Q: The target is an aldehyde-activating protein from Rhodobacterales: MITLTGACLCGAVTFTHAAPEKLVRCNCAACRRYGALWAHGPLDAIRIRADGPLIRYTRADLDGPEDGGLVFVSCATCGVTTHWEPATPQGDAPYMAVNGALGEPDVQAALPLRHFDGAESWTFTD

The starting nanobody, numbered sequentially, is: QVQLVESGGGLVQVGGSLRLSCVVSGSIGKSYGIGWYRQAPGKRREMVADINWFGDIYYAGSVKGRFTISRDNAKKTSYLQMNNVKPEDTGVYYCRLFYKRVYWGQGTQVTVSS

Predicted complex (target, then binder):
């Protein structure tokens, strides 16, 4: 059983994912710019601790918060993107993702890596 | 273009059963999420059941054990089997598709009567 813990650079934002199954590299415009390795999971398997200010960015290609879009969350102090979550807790998918690139290298190596083509086909390529 | 058409709503007695269907028309790939959300008068829309694009299934705590979500990938159709319905299940039920972005159906009314 693997637990994935990670933190932003300054330590103000941390997470624990109790049941990660894989890491996903997505090539869409947002994900490639954040450089993230997403570990998806249900909201009750993931805990976020934020001891400082956050930056929240809602994807511009969604019709707004009431449509249940995604919000990318970064530490406002050091700029590191730690997770994404549903824009509204009740109006979107019941899951989120943490940025597994912030986890320890040995934990990252222990998880399968999958590539998702979010830019065009919207399918896994491996 | 992608469209969602819900059907199967209507009046149902407390303790009864109802089956909702959502048909996706248009071209979508194999990796998609599809789910059911509901809105009661004066309340925000809430998740009832959802299958994400990995195939994981989620239920709201208030419906777990009573409702079952499924999908038929060949027909691009999701079903919500509602059993042992309660008055609090009354609302407009919306199909939600996640394929590159979110799409919503127009909704189908479910009314649970005593």
């Amino acid at each position: 059983m693997i637990t994935l813990t990670g933190a932003c650079l300054c330590g103000a934002v941390t997470f624990t994912h109790a049941a990660p199954e894989k890491l996903v590299r997505c090539n869409c415009a947002a994900c490639r710019r954040y450089g993230a390795l997403w570990a998806h999971g249900p909201l009750d398997a993931i805990r976020i601790r934020a001891d400082g200010p956050l930056i929240r960015y809602t994807r511009a290609d969604l019709d707004g918060p009431e449509d249940g879009g995604l919000v990318f969350v970064s530490c406002a102090t050091c700029g590191v993107t730690t997770h994404w979550e549903p824009a509204t807790p009740q109006g979107d998918a019941p899951y989120m993702a943490v940025n597994g690139a912030l986890g320890e290298p040995d934990v990252q190596a222990a998880l399968p890596l999958r590539h998702f083509d979010g830019a065009e086909s919207w399918t896994f390529t491996d | 273009q992608v469209q969602l058409v819900e059907s199967g709503g209507g009046l149902v007695q407390v303790g009864g059963s109802l089956r909702l269907s959502c048909v996706v028309s248009g071209s979508i790939g194999k990796s998609y999420g599809i789910g059911w959300y509901r809105q009661a008068p004066g309340k925000r829309r809430e998740m009832v059941a959802d299958i994400n694009w990995f195939g994981d299934i989620y239920y709201a705590g208030s419906v777990k054990g009573r409702f079952t979500i499924s999908r038929d990938n060949a027909k691009k159709t999701s079903y919500l089997q509602m059993n042992n319905v309660k008055p609090e299940d009354t609302g407009v039920y919306y199909c939600r598709l996640f394929y590159k972005r979110v799409y919503w159906g127009q909704g189908t009314q479910v009314t649970v009567s005593s």

A: Every structure here, and every gain, loss or tie, is computed rather than measured.

Q: If N to M at position 52 and V to I at position 102 were the binder's only changes, would binding remain the same?

A: Yes, predicted binding is about the same. Neither the start nor this CDR2 and CDR3 variant has a reliable placement on the target, and the start remains the baseline.

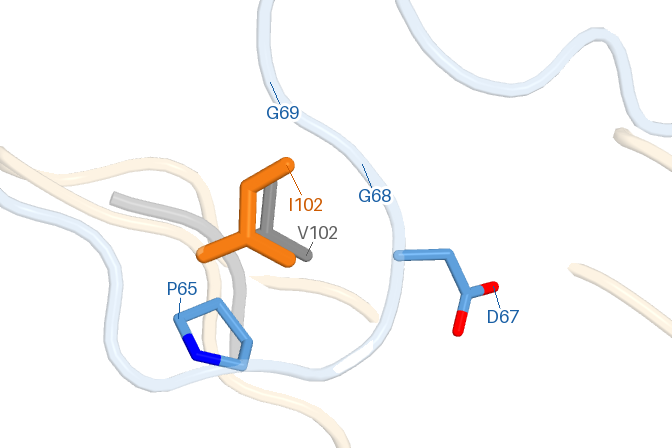
V to I at position 102 (old side chain gray, new orange), with target P65, D67 and G68 in blue. In every panel, a dashed line is a polar contact in that particular model; a bond that most other predictions lack is treated as absent in the text.

Q: Could W to F at position 53, R to N at position 96 and K to L at position 100 give a tighter hold?

A: No, a looser hold is predicted. A CDR2 aromatic shrinks and CDR3 loses two positive charges, but no dependable contacts explain the decline.

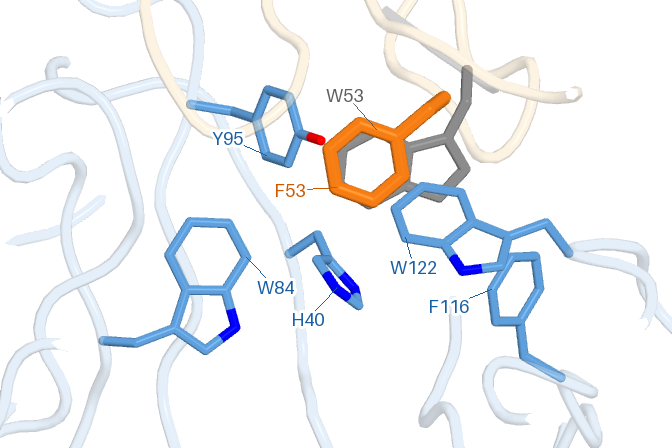
W to F at position 53, with target Y95, F116 and W122.

Q: What happens with D to W at position 50 and V to R at position 102?

A: Predicted binding deteriorates. With added bulk in CDR2 and added charge in CDR3, the binder's placement stays uncertain.

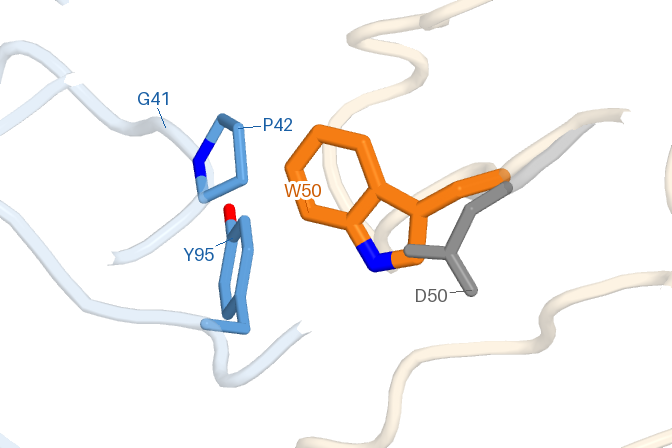
D to W at position 50, with target P42 and Y95.

Q: Briefly: S to I at position 31, N to D at position 52, F to D at position 98, and binding?

A: They impair it, by prediction. All three loops change, without a trustworthy structure to show which matters.

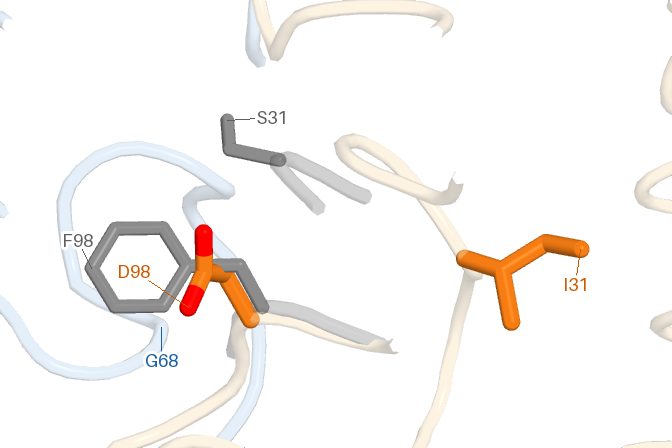
F to D at position 98 and S to I at position 31, with target G68.

Q: Do Y to R at position 32, N to Q at position 52 and F to V at position 54 gain affinity?

A: No, they reduce predicted affinity. Two aromatic rings go, though what they touch is unresolved.

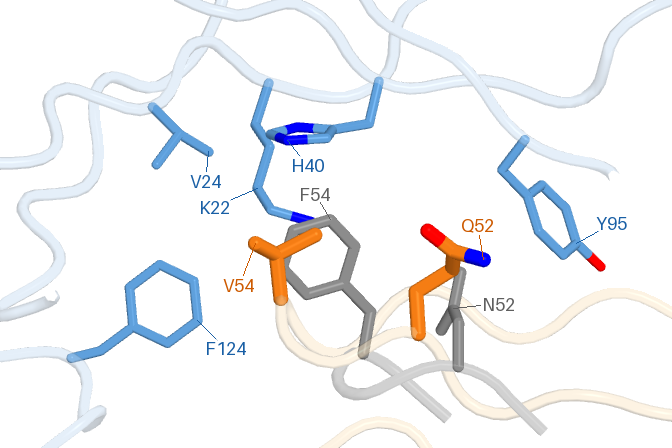
F to V at position 54 and N to Q at position 52, with target V24, H40 and Y95.

Q: With S to R at position 31, R to Y at position 96 and R to S at position 101, would binding remain the same?

A: No, it is expected to decrease. CDR1 gains an arginine and CDR3 loses two, again with no clear interface to interpret.

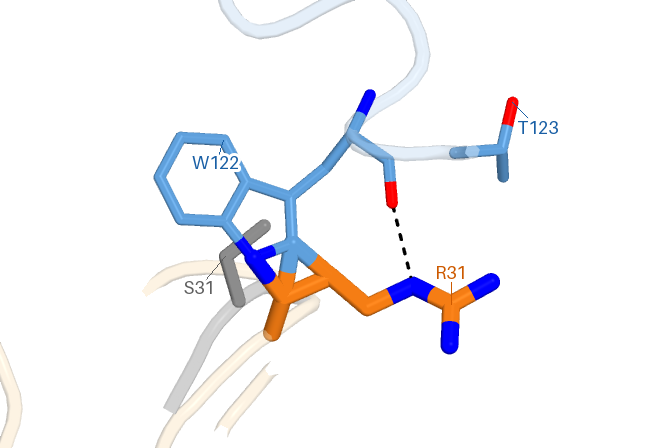
S to R at position 31, with target W122 and T123.

Q: Could D to E at position 50 and K to P at position 100 tighten the hold?

A: No, the modelled hold loosens. Proline may constrain CDR3, but there are no reliable contacts to check this against.

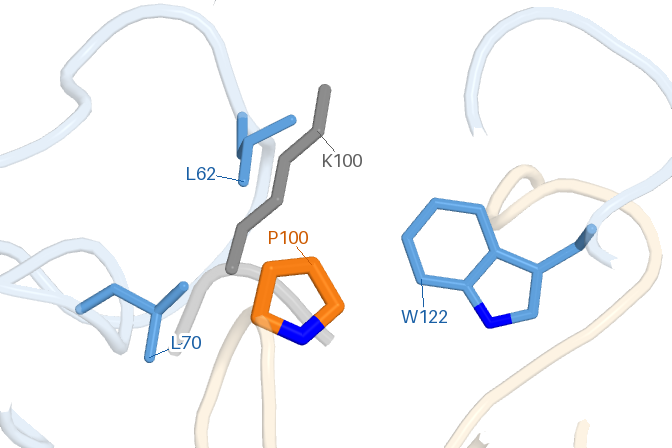
K to P at position 100, with target L62, L70 and W122.

Q: What happens with S to T at position 31 and F to T at position 98?

A: Predicted binding improves, and this variant becomes the baseline. A credible interface appears: binder T31 in CDR1 rests against target F116 and T123, and binder T98 in CDR3 against target W122. The extra methyl at 31 or the reduced bulk at 98 may suit this aromatic patch; their effects cannot be separated.

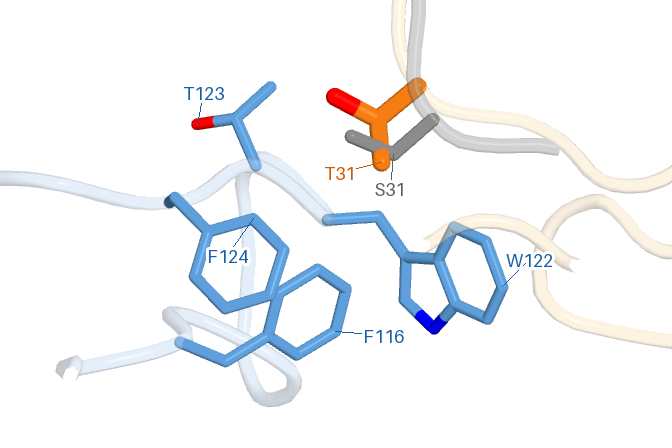
S to T at position 31, with target F116, W122 and T123.

Q: Briefly: Y to R at position 32, K to R at position 100, and binding?

A: They greatly impair predicted binding. In the baseline, binder Y32 grazes target W122, while binder K100 lies against that ring and hydrogen-bonds to the target's E120 backbone. The variant can no longer be placed reliably.

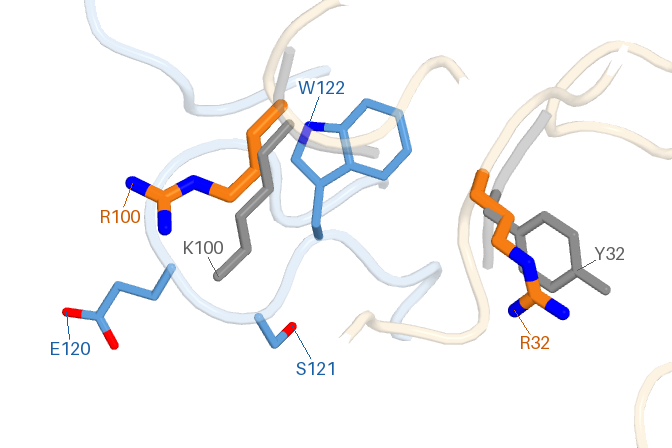
K to R at position 100 and Y to R at position 32, with target E120 and W122.

Q: Do F to M at position 54, D to E at position 56 and Y to W at position 58 gain affinity?

A: No, computed affinity falls and the placement becomes uncertain. Binder F54 meets target V24, H40 and F124, and binder Y58 meets target P42 and P94, so reshaping them may spoil the fit. Glutamate also keeps the negative charge that binder D56 holds near target E21.

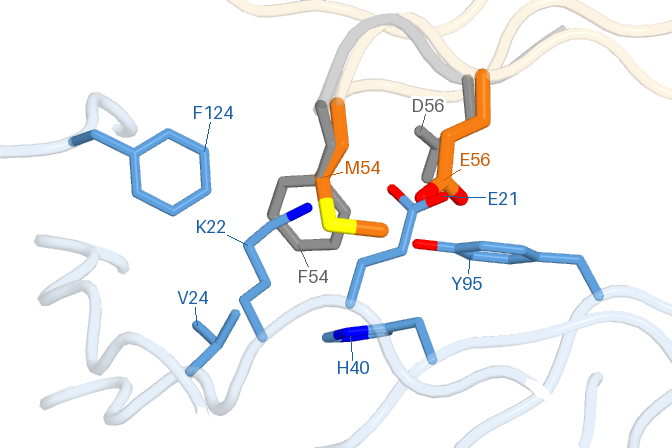
F to M at position 54 and D to E at position 56, with target E21, V24 and H40.

Q: With T to I at position 31 and W to P at position 53, would binding remain the same?

A: No, it is predicted to decrease, with no settled interface. Both original residues touch target F116, and binder W53 also reaches target W122. Proline removes that broad ring and may distort CDR2.

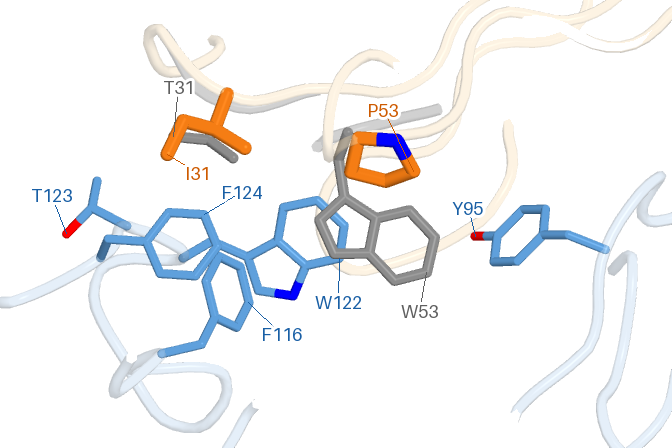
W to P at position 53 and T to I at position 31, with target F116 and W122.

Q: Could F to Y at position 54, Y to F at position 58 and K to E at position 100 tighten the hold?

A: No, a much looser hold is predicted, and the new contacts are unclear. A hydroxyl at 54 might crowd target V24, H40 and F124, and glutamate cannot donate lysine's hydrogen bond to the target's E120 backbone.

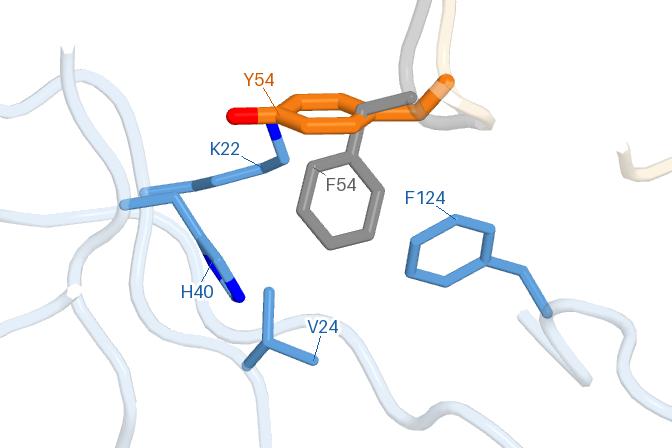
F to Y at position 54, with target V24, H40 and F124.

Q: What happens with W to M at position 53, T to Y at position 98 and V to D at position 102?

A: Predicted binding deteriorates, leaving no dependable structure. Tyrosine may be too large where binder T98 meets target W122, and aspartate may repel target D67, which binder V102 touches.

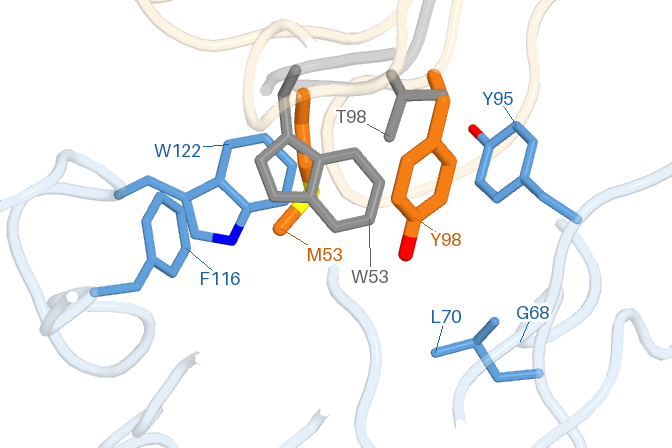
W to M at position 53 and T to Y at position 98, with target F116 and W122.

Q: Briefly: Y to F at position 32, D to N at position 50, Y to S at position 99, and binding?

A: They sharply impair it in the prediction. Binder D50 touches target P94, and binder Y99 leans on target W122. Losing the ring at 99 is a plausible cause, but the variant's contacts are unresolved.

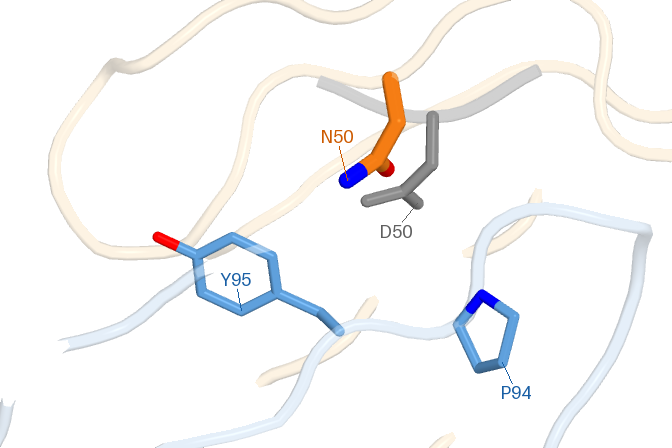
D to N at position 50, with target P94 and Y95.

Q: Do G to A at position 33, N to D at position 52 and W to M at position 53 gain affinity?

A: Yes, predicted affinity improves greatly, making this the baseline. Binder A33 brushes target Y95, whereas glycine has no steady contact, and binder D52 touches that ring as asparagine does. Methionine keeps target F116 but trades W122 for F124, perhaps fitting better through its flexibility. Elsewhere, binder D50 gains packing and a hydrogen bond with target Y95, while binder Y37 loses its hydrogen bond to the target's D92 backbone. The substitutions at 52 and 53 each appear in earlier, poorer variants, so credit belongs to the combination.

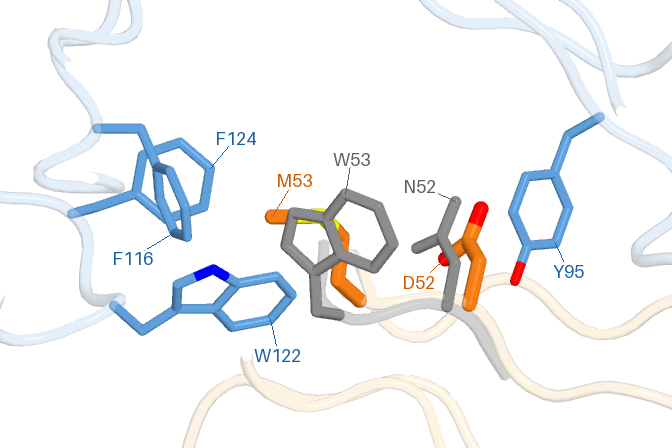
W to M at position 53 and N to D at position 52, with target Y95, F116 and F124.

Q: With T to I at position 98 and K to Y at position 100, would binding remain the same?

A: No, it is predicted to drop steeply, with no reliable placement. Both original residues touch target W122. Losing lysine's hydrogen bond to the target's E120 backbone may contribute.

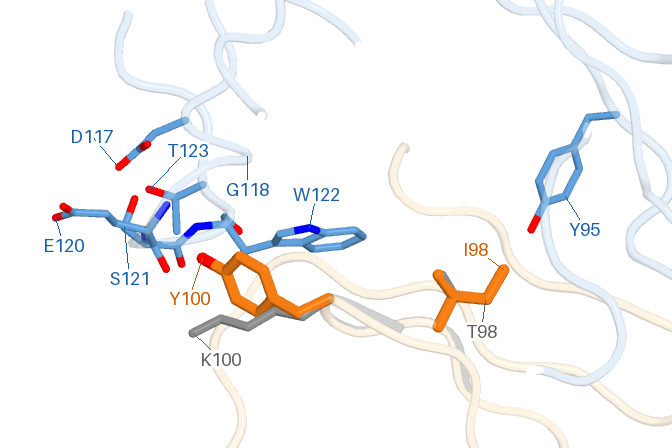
K to Y at position 100 and T to I at position 98, with target E120 and W122.

Q: Could K to S at position 30, Y to F at position 58 and K to R at position 100 tighten the hold?

A: Yes, a tighter hold is predicted, and all three are kept. Position 30 makes no steady contact either way. Binder F58 retains target P42, P94 and Y95, and binder R100 retains target W122 and the E120 backbone bond. Binder Y37 stops touching target A93. These contacts do not explain the gain. Since F58 and R100 are tolerated here, their earlier poor results may reflect the accompanying substitutions or the different baseline.

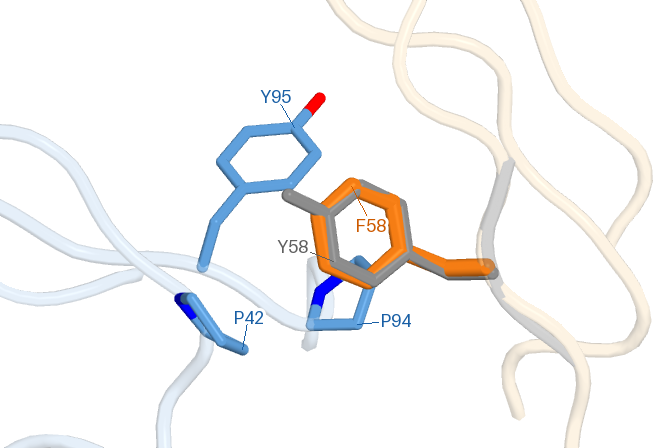
Y to F at position 58, with target P42, P94 and Y95.

Q: Which design is best overall?

A: That last variant, predicted to bind far better than the start: QVQLVESGGGLVQVGGSLRLSCVVSGSIGSTYAIGWYRQAPGKRREMVADIDMFGDIFYAGSVKGRFTISRDNAKKTSYLQMNNVKPEDTGVYYCRLTYRRVYWGQGTQVTVSS

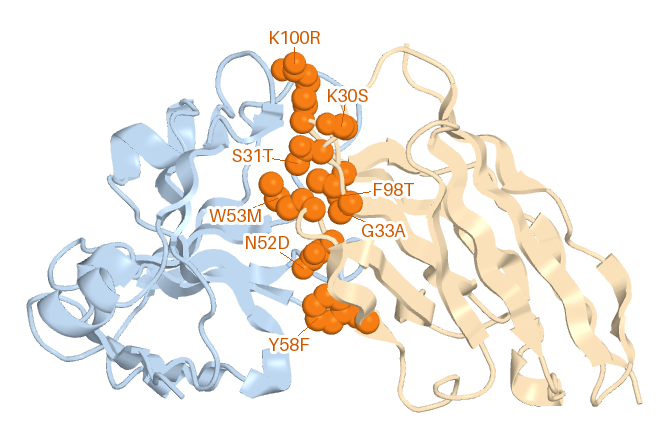
The final complex, with the target pale blue, the binder pale orange and side chains differing from the start as orange spheres.

Q: What does this target want from a binder?

A: The predictions favor covering its aromatic rings and prolines. Target F116 and F124 take the binder's compact T31 and flexible M53, while binder F54 spans target K22, V24, H40 and F124. Around target P94 and Y95 sit the binder's aromatic F58, framework M47, and short, polar D50 and D52, with D50 hydrogen-bonding to Y95.

In CDR3, they favor a ring at 99 and a long, positive hydrogen-bond donor at 100, both against target W122. Binder R100, R101 and the V102 backbone bond to the target's backbone at E120, D63 and D67, respectively.

Because substitutions come in groups, the cautions are tentative. The predictions disfavor variants that replace binder Y32, D50, F54 or Y99, enlarge T98, charge position 102, or remove the positive charge at 100.